# Minibinder designs against 3-hydroxymyristoyl/3-hydroxydecanoyl-(acyl carrier protein) dehydratase

The target is 3-hydroxymyristoyl/3-hydroxydecanoyl-(acyl carrier protein) dehydratase from *Epilithonimonas*.

Target sequence: MENLLPNSDKDFIGNLIPQRFPFVMVGGLLEYSENHLISEFVIKEDNIFVNENTFQASGLIEHQAQSVALHTGYKYFLLGKESPTGYIGAIKSFEAEILPQIGDVLKSEATIINEMMGVTLVEIITKINDKVIAKSQMKTVVK

Starting binder sequence: MSKIEKVYEALKKVLPDVEVLQNAPSNPTYLILNFEGGKKEIVHIFIFIDVENVKTPKGHPLYYISASPEESVEEIVERAKELVKEVRELN

Predicted complex (target, then binder):
Amino acid sequence: MENLLPNSDKDFIGNLIPQRFPFVMVGGLLEYSENHLISEFVIKEDNIFVNENTFQASGLIEHQAQSVALHTGYKYFLLGKESPTGYIGAIKSFEAEILPQIGDVLKSEATIINEMMGVTLVEIITKINDKVIAKSQMKTVVK
Amino acid sequence: MSKIEKVYEALKKVLPDVEVLQNAPSNPTYLILNFEGGKKEIVHIFIFIDVENVKTPKGHPLYYISASPEESVEEIVERAKELVKEVRELN
Repeated sequence: MENLLPNSDKDFIGNLIPQRFPFVMVGGLLEYSENHLISEFVIKEDNIFVNENTFQASGLIEHQAQSVALHTGYKYFLLGKESPTGYIGAIKSFEAEILPQIGDVLKSEATIINEMMGVTLVEIITKINDKVIAKSQMKTVVK
Repeated sequence: MSKIEKVYEALKKVLPDVEVLQNAPSNPTYLILNFEGGKKEIVHIFIFIDVENVKTPKGHPLYYISASPEESVEEIVERAKELVKEVRELN
């Protein structure tokens, strides 16, 4: 169980998040700790957020939000419990410098900055080839 | 039902050619409108409650509504209908 990562199996990932086809914007879970996660996502031509070879900012927001959901999902998976309804309560900020292209591999690092009374503040940094392309801050609520 | 869920149900009725998606199957906190623009490009509009800062690269706008917590369902729906029309004209 402890060496399940990295893992990009569709059923494994799909069981950690509530989103379903065609709205899944995470493809792999690379690293996990109590306050940190690294996710992976490959931009494919048939992705619903791709327009003229470019993965739109709307898709980046979903990828980052689903990366945060992936942390909650994996946390409860390790506890042997059913995943709670984890969701984004608010998006405090989102900034994208560069948009991904078809074939790009996104790696997102989600860091839990603060957690109090079921509310979690998370910072997300997305990279392509180790270059930061987008950042966000999000609040999540777990029931 | 939450405000987002009420907006979801209302938009499905008034925007028949727009796919209205909830960000999660239970307790959604924002909506995504997915539709074909006038140039046959797929476009998205986000409907958020109380989002603060959004910045995207030049020429790649994010289309969204940041509704206030006090805004009525009807007001949000009308803003969404207007924005869909505007985005179609731009794309």

All structures and outcomes below are computational predictions, untested by experiment.

## Design 1: Gln22Ile

The binder's Gln22, in the first strand, has no steady contact with the target. With Gln22Ile, predicted binding is stronger, and this design becomes the parent sequence. Ile22 makes no steady contact either, but binder Ile42 gains packing and a backbone hydrogen bond with target Asn51, while some packing elsewhere is lost. Isoleucine is β-branched and favors strands, so it may help by steadying the binder's fold.

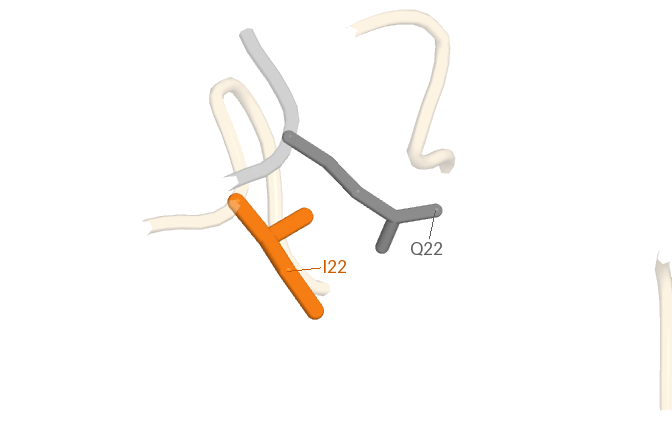
Gln22Ile, with no target residue near enough to draw; close-ups show old side chains in gray, new ones in orange and target residues in blue. Only one of the repeated predictions is pictured each time, with dashes for its possible hydrogen bonds; some don't hold up in repeat predictions, and the text doesn't count them.

## Design 2: Asn23His

Asn23, the next residue in the binder's first strand, packs against target Phe23. Asn23His leaves predicted binding about the same and is not kept. Histidine rests on the same phenylalanine, and its ring apparently adds little to what the amide provides.

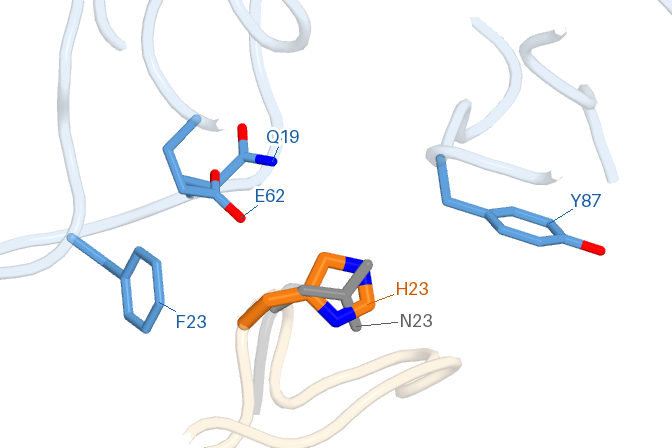
Asn23His with target Gln19, Phe23, Glu62 and Tyr87.

## Design 3: Lys55Arg and Pro57Tyr

Both mutations lie in the binder loop after the third strand. Lys55 pairs its backbone with target Phe94 and Ala96 and touches Glu95, while Pro57 lies against target Ala96, Ile98 and Leu99. The design is predicted to bind far worse and is discarded. The binder can no longer be placed reliably on the target. Exchanging a compact, rigid proline for tyrosine could disrupt the backbone pairing, although arginine may also contribute.

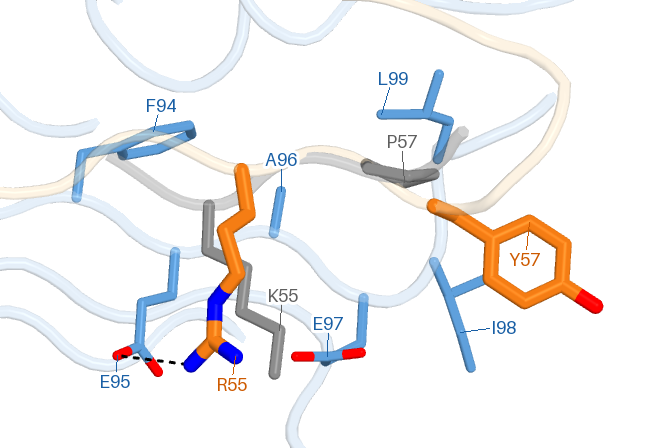
Lys55Arg and Pro57Tyr beside target residues Phe94 to Leu99.

## Design 4: Glu52Lys and Lys55Glu

These mutations reverse two charges in the same loop. Binder Glu52 forms backbone hydrogen bonding with target Ile91 and packs against Lys92, and binder Lys55 pairs with target Phe94 and Ala96 alongside Glu95. Predicted binding is much weaker, so the parent sequence stays. Again, no dependable arrangement of the complex emerges. Each new residue would face a like charge on the target, Lys92 or Glu95, making repulsion a plausible cause.

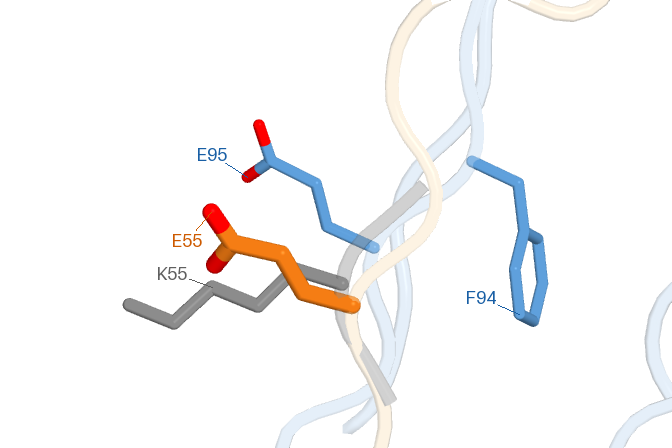
Lys55Glu with target Phe94 and Glu95.

## Design 5: Asp50Glu and Thr56Val

In the binder loop, Asp50 touches target Ala90 and pairs its backbone with Ile91, while Thr56 sits against target Phe94. The double mutant scores above the parent sequence and replaces it. Both new residues keep these contacts. Binder Glu52 gains a salt bridge to target Lys92, whose backbone pairing with binder Asn53 is lost. Valine, with a methyl in place of threonine's hydroxyl, may suit the phenylalanine better, but neither mutation can be credited alone.

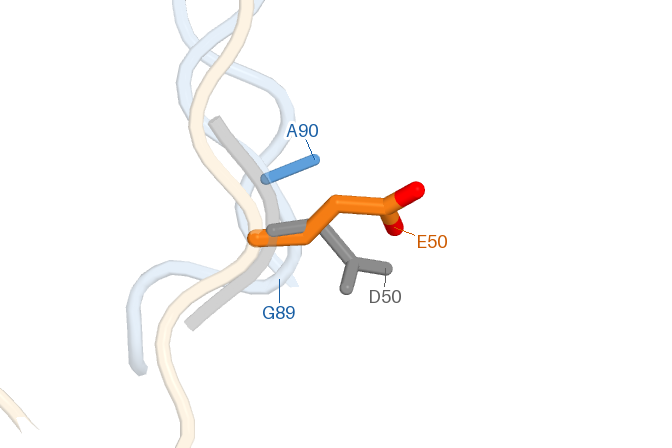
Asp50Glu with target Gly89 and Ala90.

## Design 6: Leu21Glu and Ile42Arg

Two hydrophobic strand residues of the binder become charged. Leu21 contacts target Phe23, and Ile42 packs against target Asn51 and hydrogen-bonds to it through the backbone. The result is expected to be a weaker binder and is dropped. Glu21 has no steady target contact, and Arg42 keeps only the backbone bond. Lost nonpolar packing is a likely cost, and the salt bridge from binder Lys55 to target Glu95 also disappears.

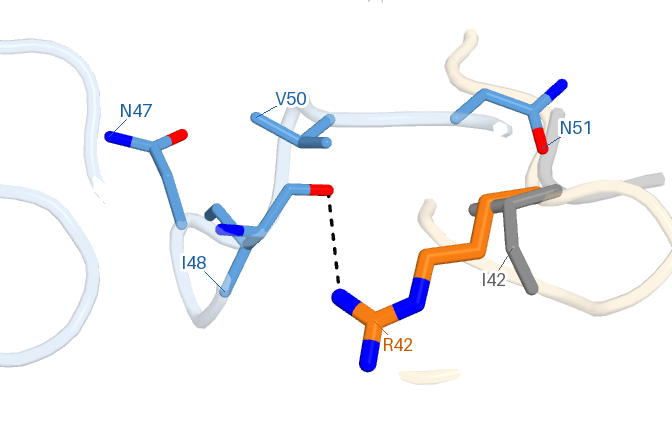
Ile42Arg with target Asn47, Ile48, Val50 and Asn51.

## Design 7: Ser26Gly and Glu50Lys

Binder loop residue Ser26 only grazes target Pro18, while binder Glu50 touches target Ala90 and pairs its backbone with Ile91. Predicted binding is essentially unchanged, and the parent sequence is retained. Gly26 has no steady contact, but Lys50 does what the glutamate did. Binder Asn27 gains a hydrogen bond to target Thr85, and binder Asn53 regains its pairing with target Lys92. Position 50 seems to act mainly through its backbone, which would explain the tolerated charge reversal.

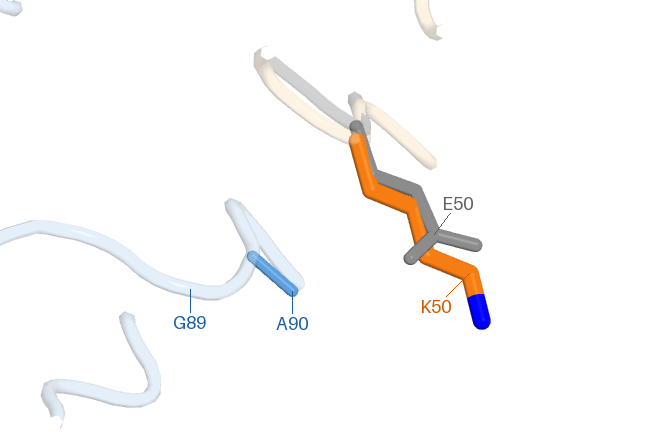
Glu50Lys with target Gly89 and Ala90.

## Design 8: Leu62Met

Leu62, in a binder loop, packs against Ser58 and Ile61 of a target helix. With methionine here, predicted binding is reduced, and the mutation is not adopted. Met62 retains only Ile61, which binder Phe46 stops touching, although binder Val56 now reaches target Ala57. Branched leucine probably fills this space better than the more flexible methionine.

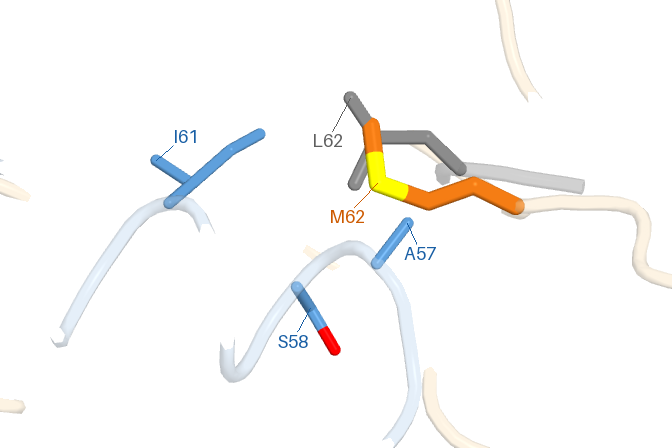
Leu62Met with target Ala57, Ser58 and Ile61.

## Design 9: Ile22Leu and Thr29Ser

Binder Ile22 lightly brushes target Phe23, and Thr29, in the binder's second strand, packs against target Tyr87. The design scores below the parent sequence and is set aside. Leu22 remains marginal to the interface, while Ser29, lacking threonine's methyl, loses the tyrosine. Both mutations also remove β-branching from a strand, so lost packing, a less steady sheet or both could be responsible.

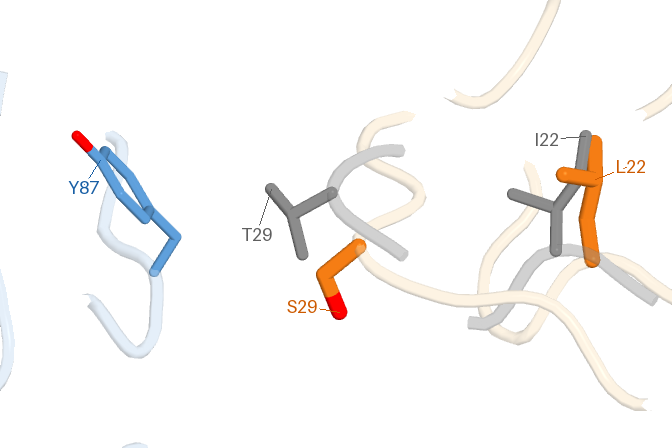
Thr29Ser and Ile22Leu, shown with target Tyr87.

## Design 10: Arg88Glu

Arg88 lies in the binder's second helix and makes no steady target contact. Arg88Glu is predicted to bind worse and is not carried forward. Glu88 does not engage the target either, yet hydrogen bonds from binder Ile42 to target Asn51 and from binder His60 to target Gln56 vanish. The charge reversal may act indirectly; local contacts offer no explanation.

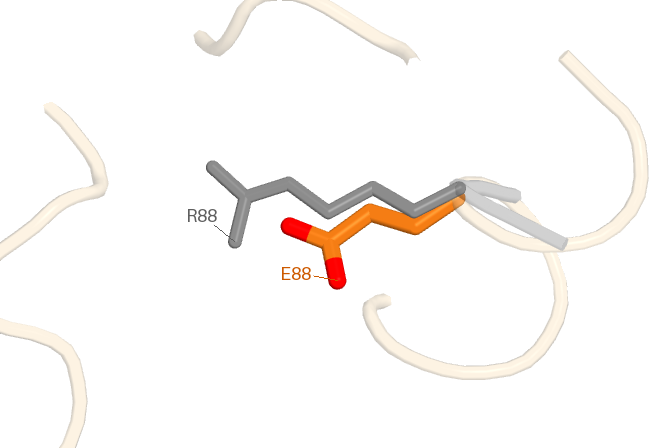
Arg88Glu, with no target residue within drawing distance.

## Design 11: Pro28Ser

Pro28, at the start of the binder's second strand, has no steady contact with the target. Predicted binding is greatly improved by Pro28Ser, which gives the new parent sequence. Ser28 also lacks steady contact, but its neighbors rearrange. Binder Asn23 hydrogen-bonds to target Glu62 and binder Pro25 settles against target Pro18 and Gln19, while binder Ala24, Asn27 and Thr29 give up their packing on target Pro18, Thr85 and Tyr87, respectively. Removing proline's backbone constraint probably lets the preceding loop find a better fit.

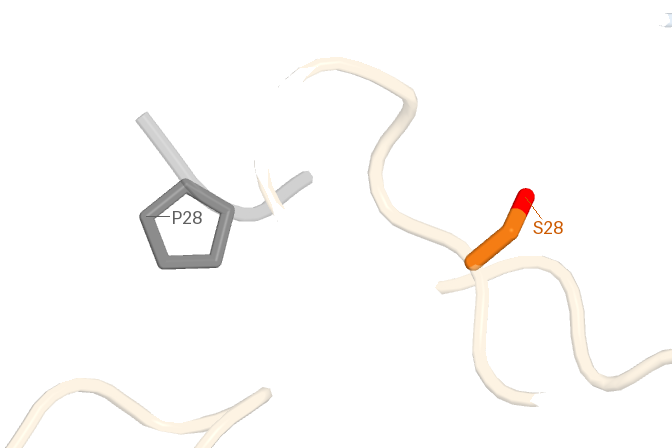
Pro28Ser, with the old binder superimposed on the new pose and no target residue near enough to draw.

## Design 12: Lys39Tyr and Glu50Lys

Lys39, in the binder's third strand, packs against target Glu52. Binder Glu50 now pairs its backbone with target Gly89 and Ile91 and touches Ala90. The design scores about level with the parent sequence, which stays in place. Tyr39 contacts target Asn51 as well as Glu52, and Lys50 keeps the backbone pairing but not the Ala90 contact. Small gains and losses may cancel, and position 50 again appears tolerant of either charge.

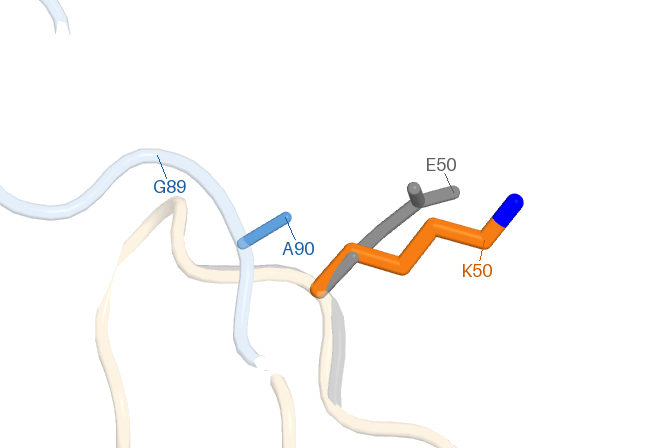
Glu50Lys beside target Gly89 and Ala90.

## Design 13: Ile4Val and Arg88Lys

Ile4 and Arg88 sit in the binder's first and second helices, and neither steadily touches the target. Predicted binding hardly changes, and neither mutation is kept. The new residues likewise lack contacts. Lysine preserves the positive charge at position 88, which may be why it is tolerated where glutamate is not. The salt bridge from binder Lys55 to target Glu95 is lost here too, suggesting that it is not decisive by itself.

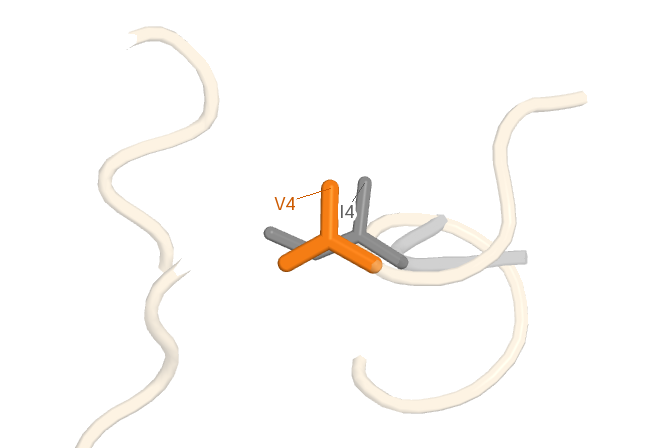
Ile4Val, with no target residue close enough to show.

## Design 14: Ile22Gly

This mutation removes the side chain of binder Ile22, which makes only a glancing contact with target Phe23. The design is expected to be a much weaker binder and is discarded. Gly22 is similarly peripheral, but binder Asn23 loses its hydrogen bond to target Glu62, and binder Pro25 leaves target Pro18 and Gln19. New contacts, including binder Tyr30 with target Glu62, apparently do not compensate. Glycine probably loosens the strand that positions this loop.

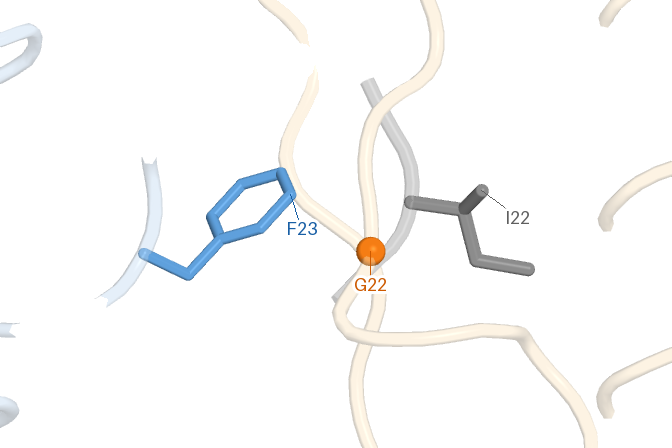
Ile22Gly with target Phe23.

## Design 15: Ile22Met

Binder Ile22, just within reach of target Phe23, is here replaced by an unbranched hydrophobic residue. This design scores far below the parent sequence and is not retained. Met22 still only skims Phe23. Binder Tyr30 gains a hydrogen bond to target Glu62 and binder Lys55 loses its salt bridge, changes that hardly explain so large a drop. The results with glutamine, leucine, glycine and methionine together suggest that isoleucine's β-branched shape matters more than hydrophobicity alone.

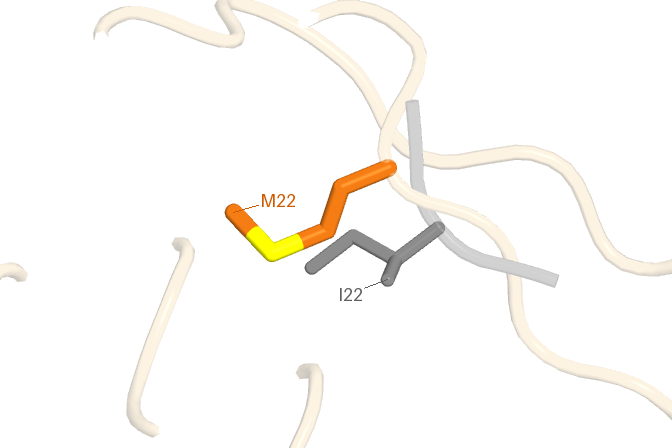
Ile22Met with target Phe23.

## Design 16: Glu41Arg

Glu41, in the binder's third strand, makes slight contact with target Asn51. With Glu41Arg, predicted binding is effectively unchanged, and the parent sequence stands. Arg41 approaches target Asn51 and Glu52 but forms no salt bridge. The position seems too peripheral for a complementary charge to help.

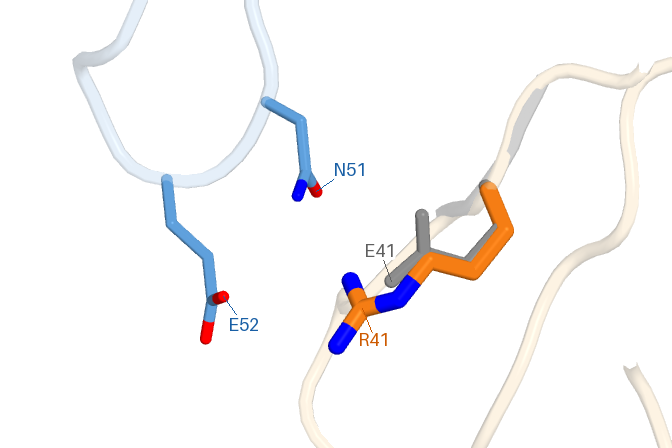
Glu41Arg with target Asn51 and Glu52.

## Design 17: His44Gln

His44, also in the binder's third strand, both packs against and hydrogen-bonds to target Ser58. Predicted binding is weaker with His44Gln, so histidine is retained. Gln44 has only faint contact with target Ser58 and Glu62, and binder Ser26 loses its hydrogen bonds to target Gln19 and Glu62. The rigid imidazole ring likely combines shape and hydrogen bonding in a way that a flexible amide cannot.

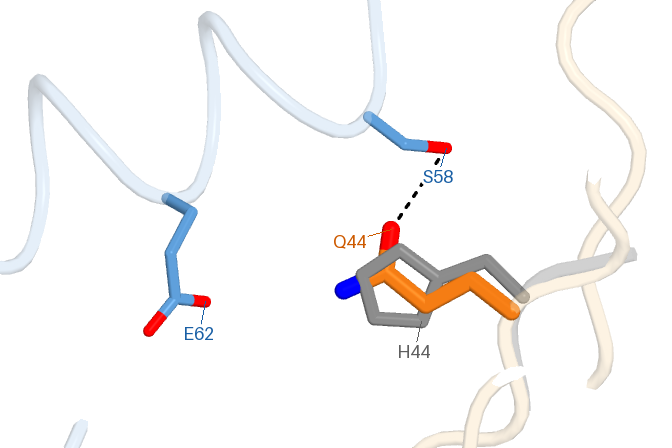
His44Gln with target Ser58 and Glu62.

## Design 18: Glu52Thr and Val56Met

Binder Glu52 pairs its backbone with target Ile91 and forms both packing and a salt bridge with Lys92, while binder Val56 rests on target Phe94. The design is predicted to bind much worse and is dropped. Thr52 is left grazing target Gly89 and Ala90, Met56 scarcely reaches Phe94, and binder Ser26 loses its hydrogen bonds. The loop appears to slip along the target strand, which could reflect the lost charge, the longer side chain at position 56, or both.

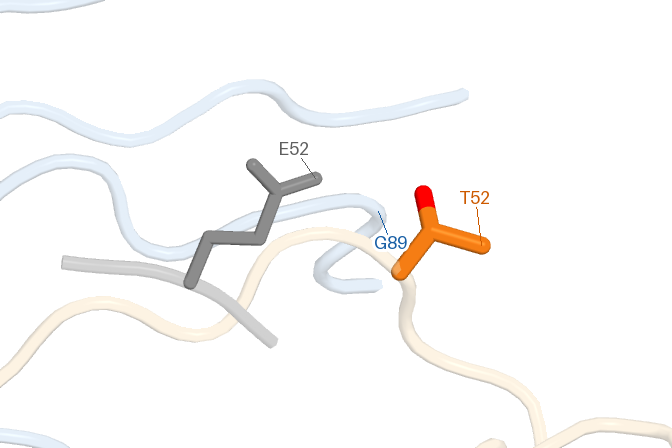
Glu52Thr with target Gly89, the old binder overlaid on the new pose.

## Best design and what the target favors

Design 11 is the best overall. It carries Gln22Ile, Pro28Ser, Asp50Glu and Thr56Val, has a confidently modelled interface, and is predicted to bind far better than the starting binder.

Its sequence is: MSKIEKVYEALKKVLPDVEVLINAPSNSTYLILNFEGGKKEIVHIFIFIEVENVKVPKGHPLYYISASPEESVEEIVERAKELVKEVRELN

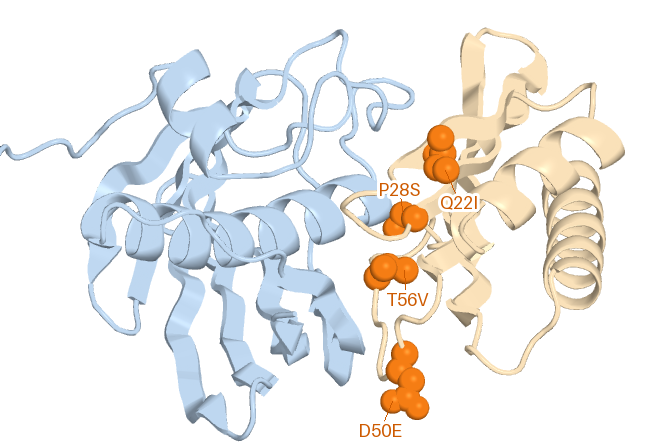
The whole final complex, with the target in pale blue, the binder in pale orange and side chains that differ from the start as orange spheres.

The predictions favor a binder loop that pairs its backbone with the target from Gly89 to Ala96, through binder residues 50, 52, 53 and 55. Position 50 tolerates either charge. The preferred pattern has binder Glu52 opposite target Lys92, binder Lys55 opposite target Glu95, a compact valine at 56 against target Phe94, and proline at 57 against target Ala96 to Leu99. These preferences come from paired mutations, so their individual weights are uncertain.

At the target helix bearing Ser58, the predictions favor binder His44 and a branched Leu62, with binder Phe46 covering target Ile61 and Ile91. Nonpolar binder Ile42 and Tyr30 meet target Phe49. Near target Pro18, Gln19 and Glu62, binder Pro25 supplies packing while Asn23 and Ser26 supply hydrogen bonds, apparently supported from outside the interface by isoleucine at 22 and serine at 28.

The predictions disfavor like charges opposite target Lys92 and Glu95, and paired changes that add bulk at binder position 56 or 57 or charge at 21 and 42. They also argue against proline at binder position 28, glutamate at 88, and giving up the β-branched side chain at 22.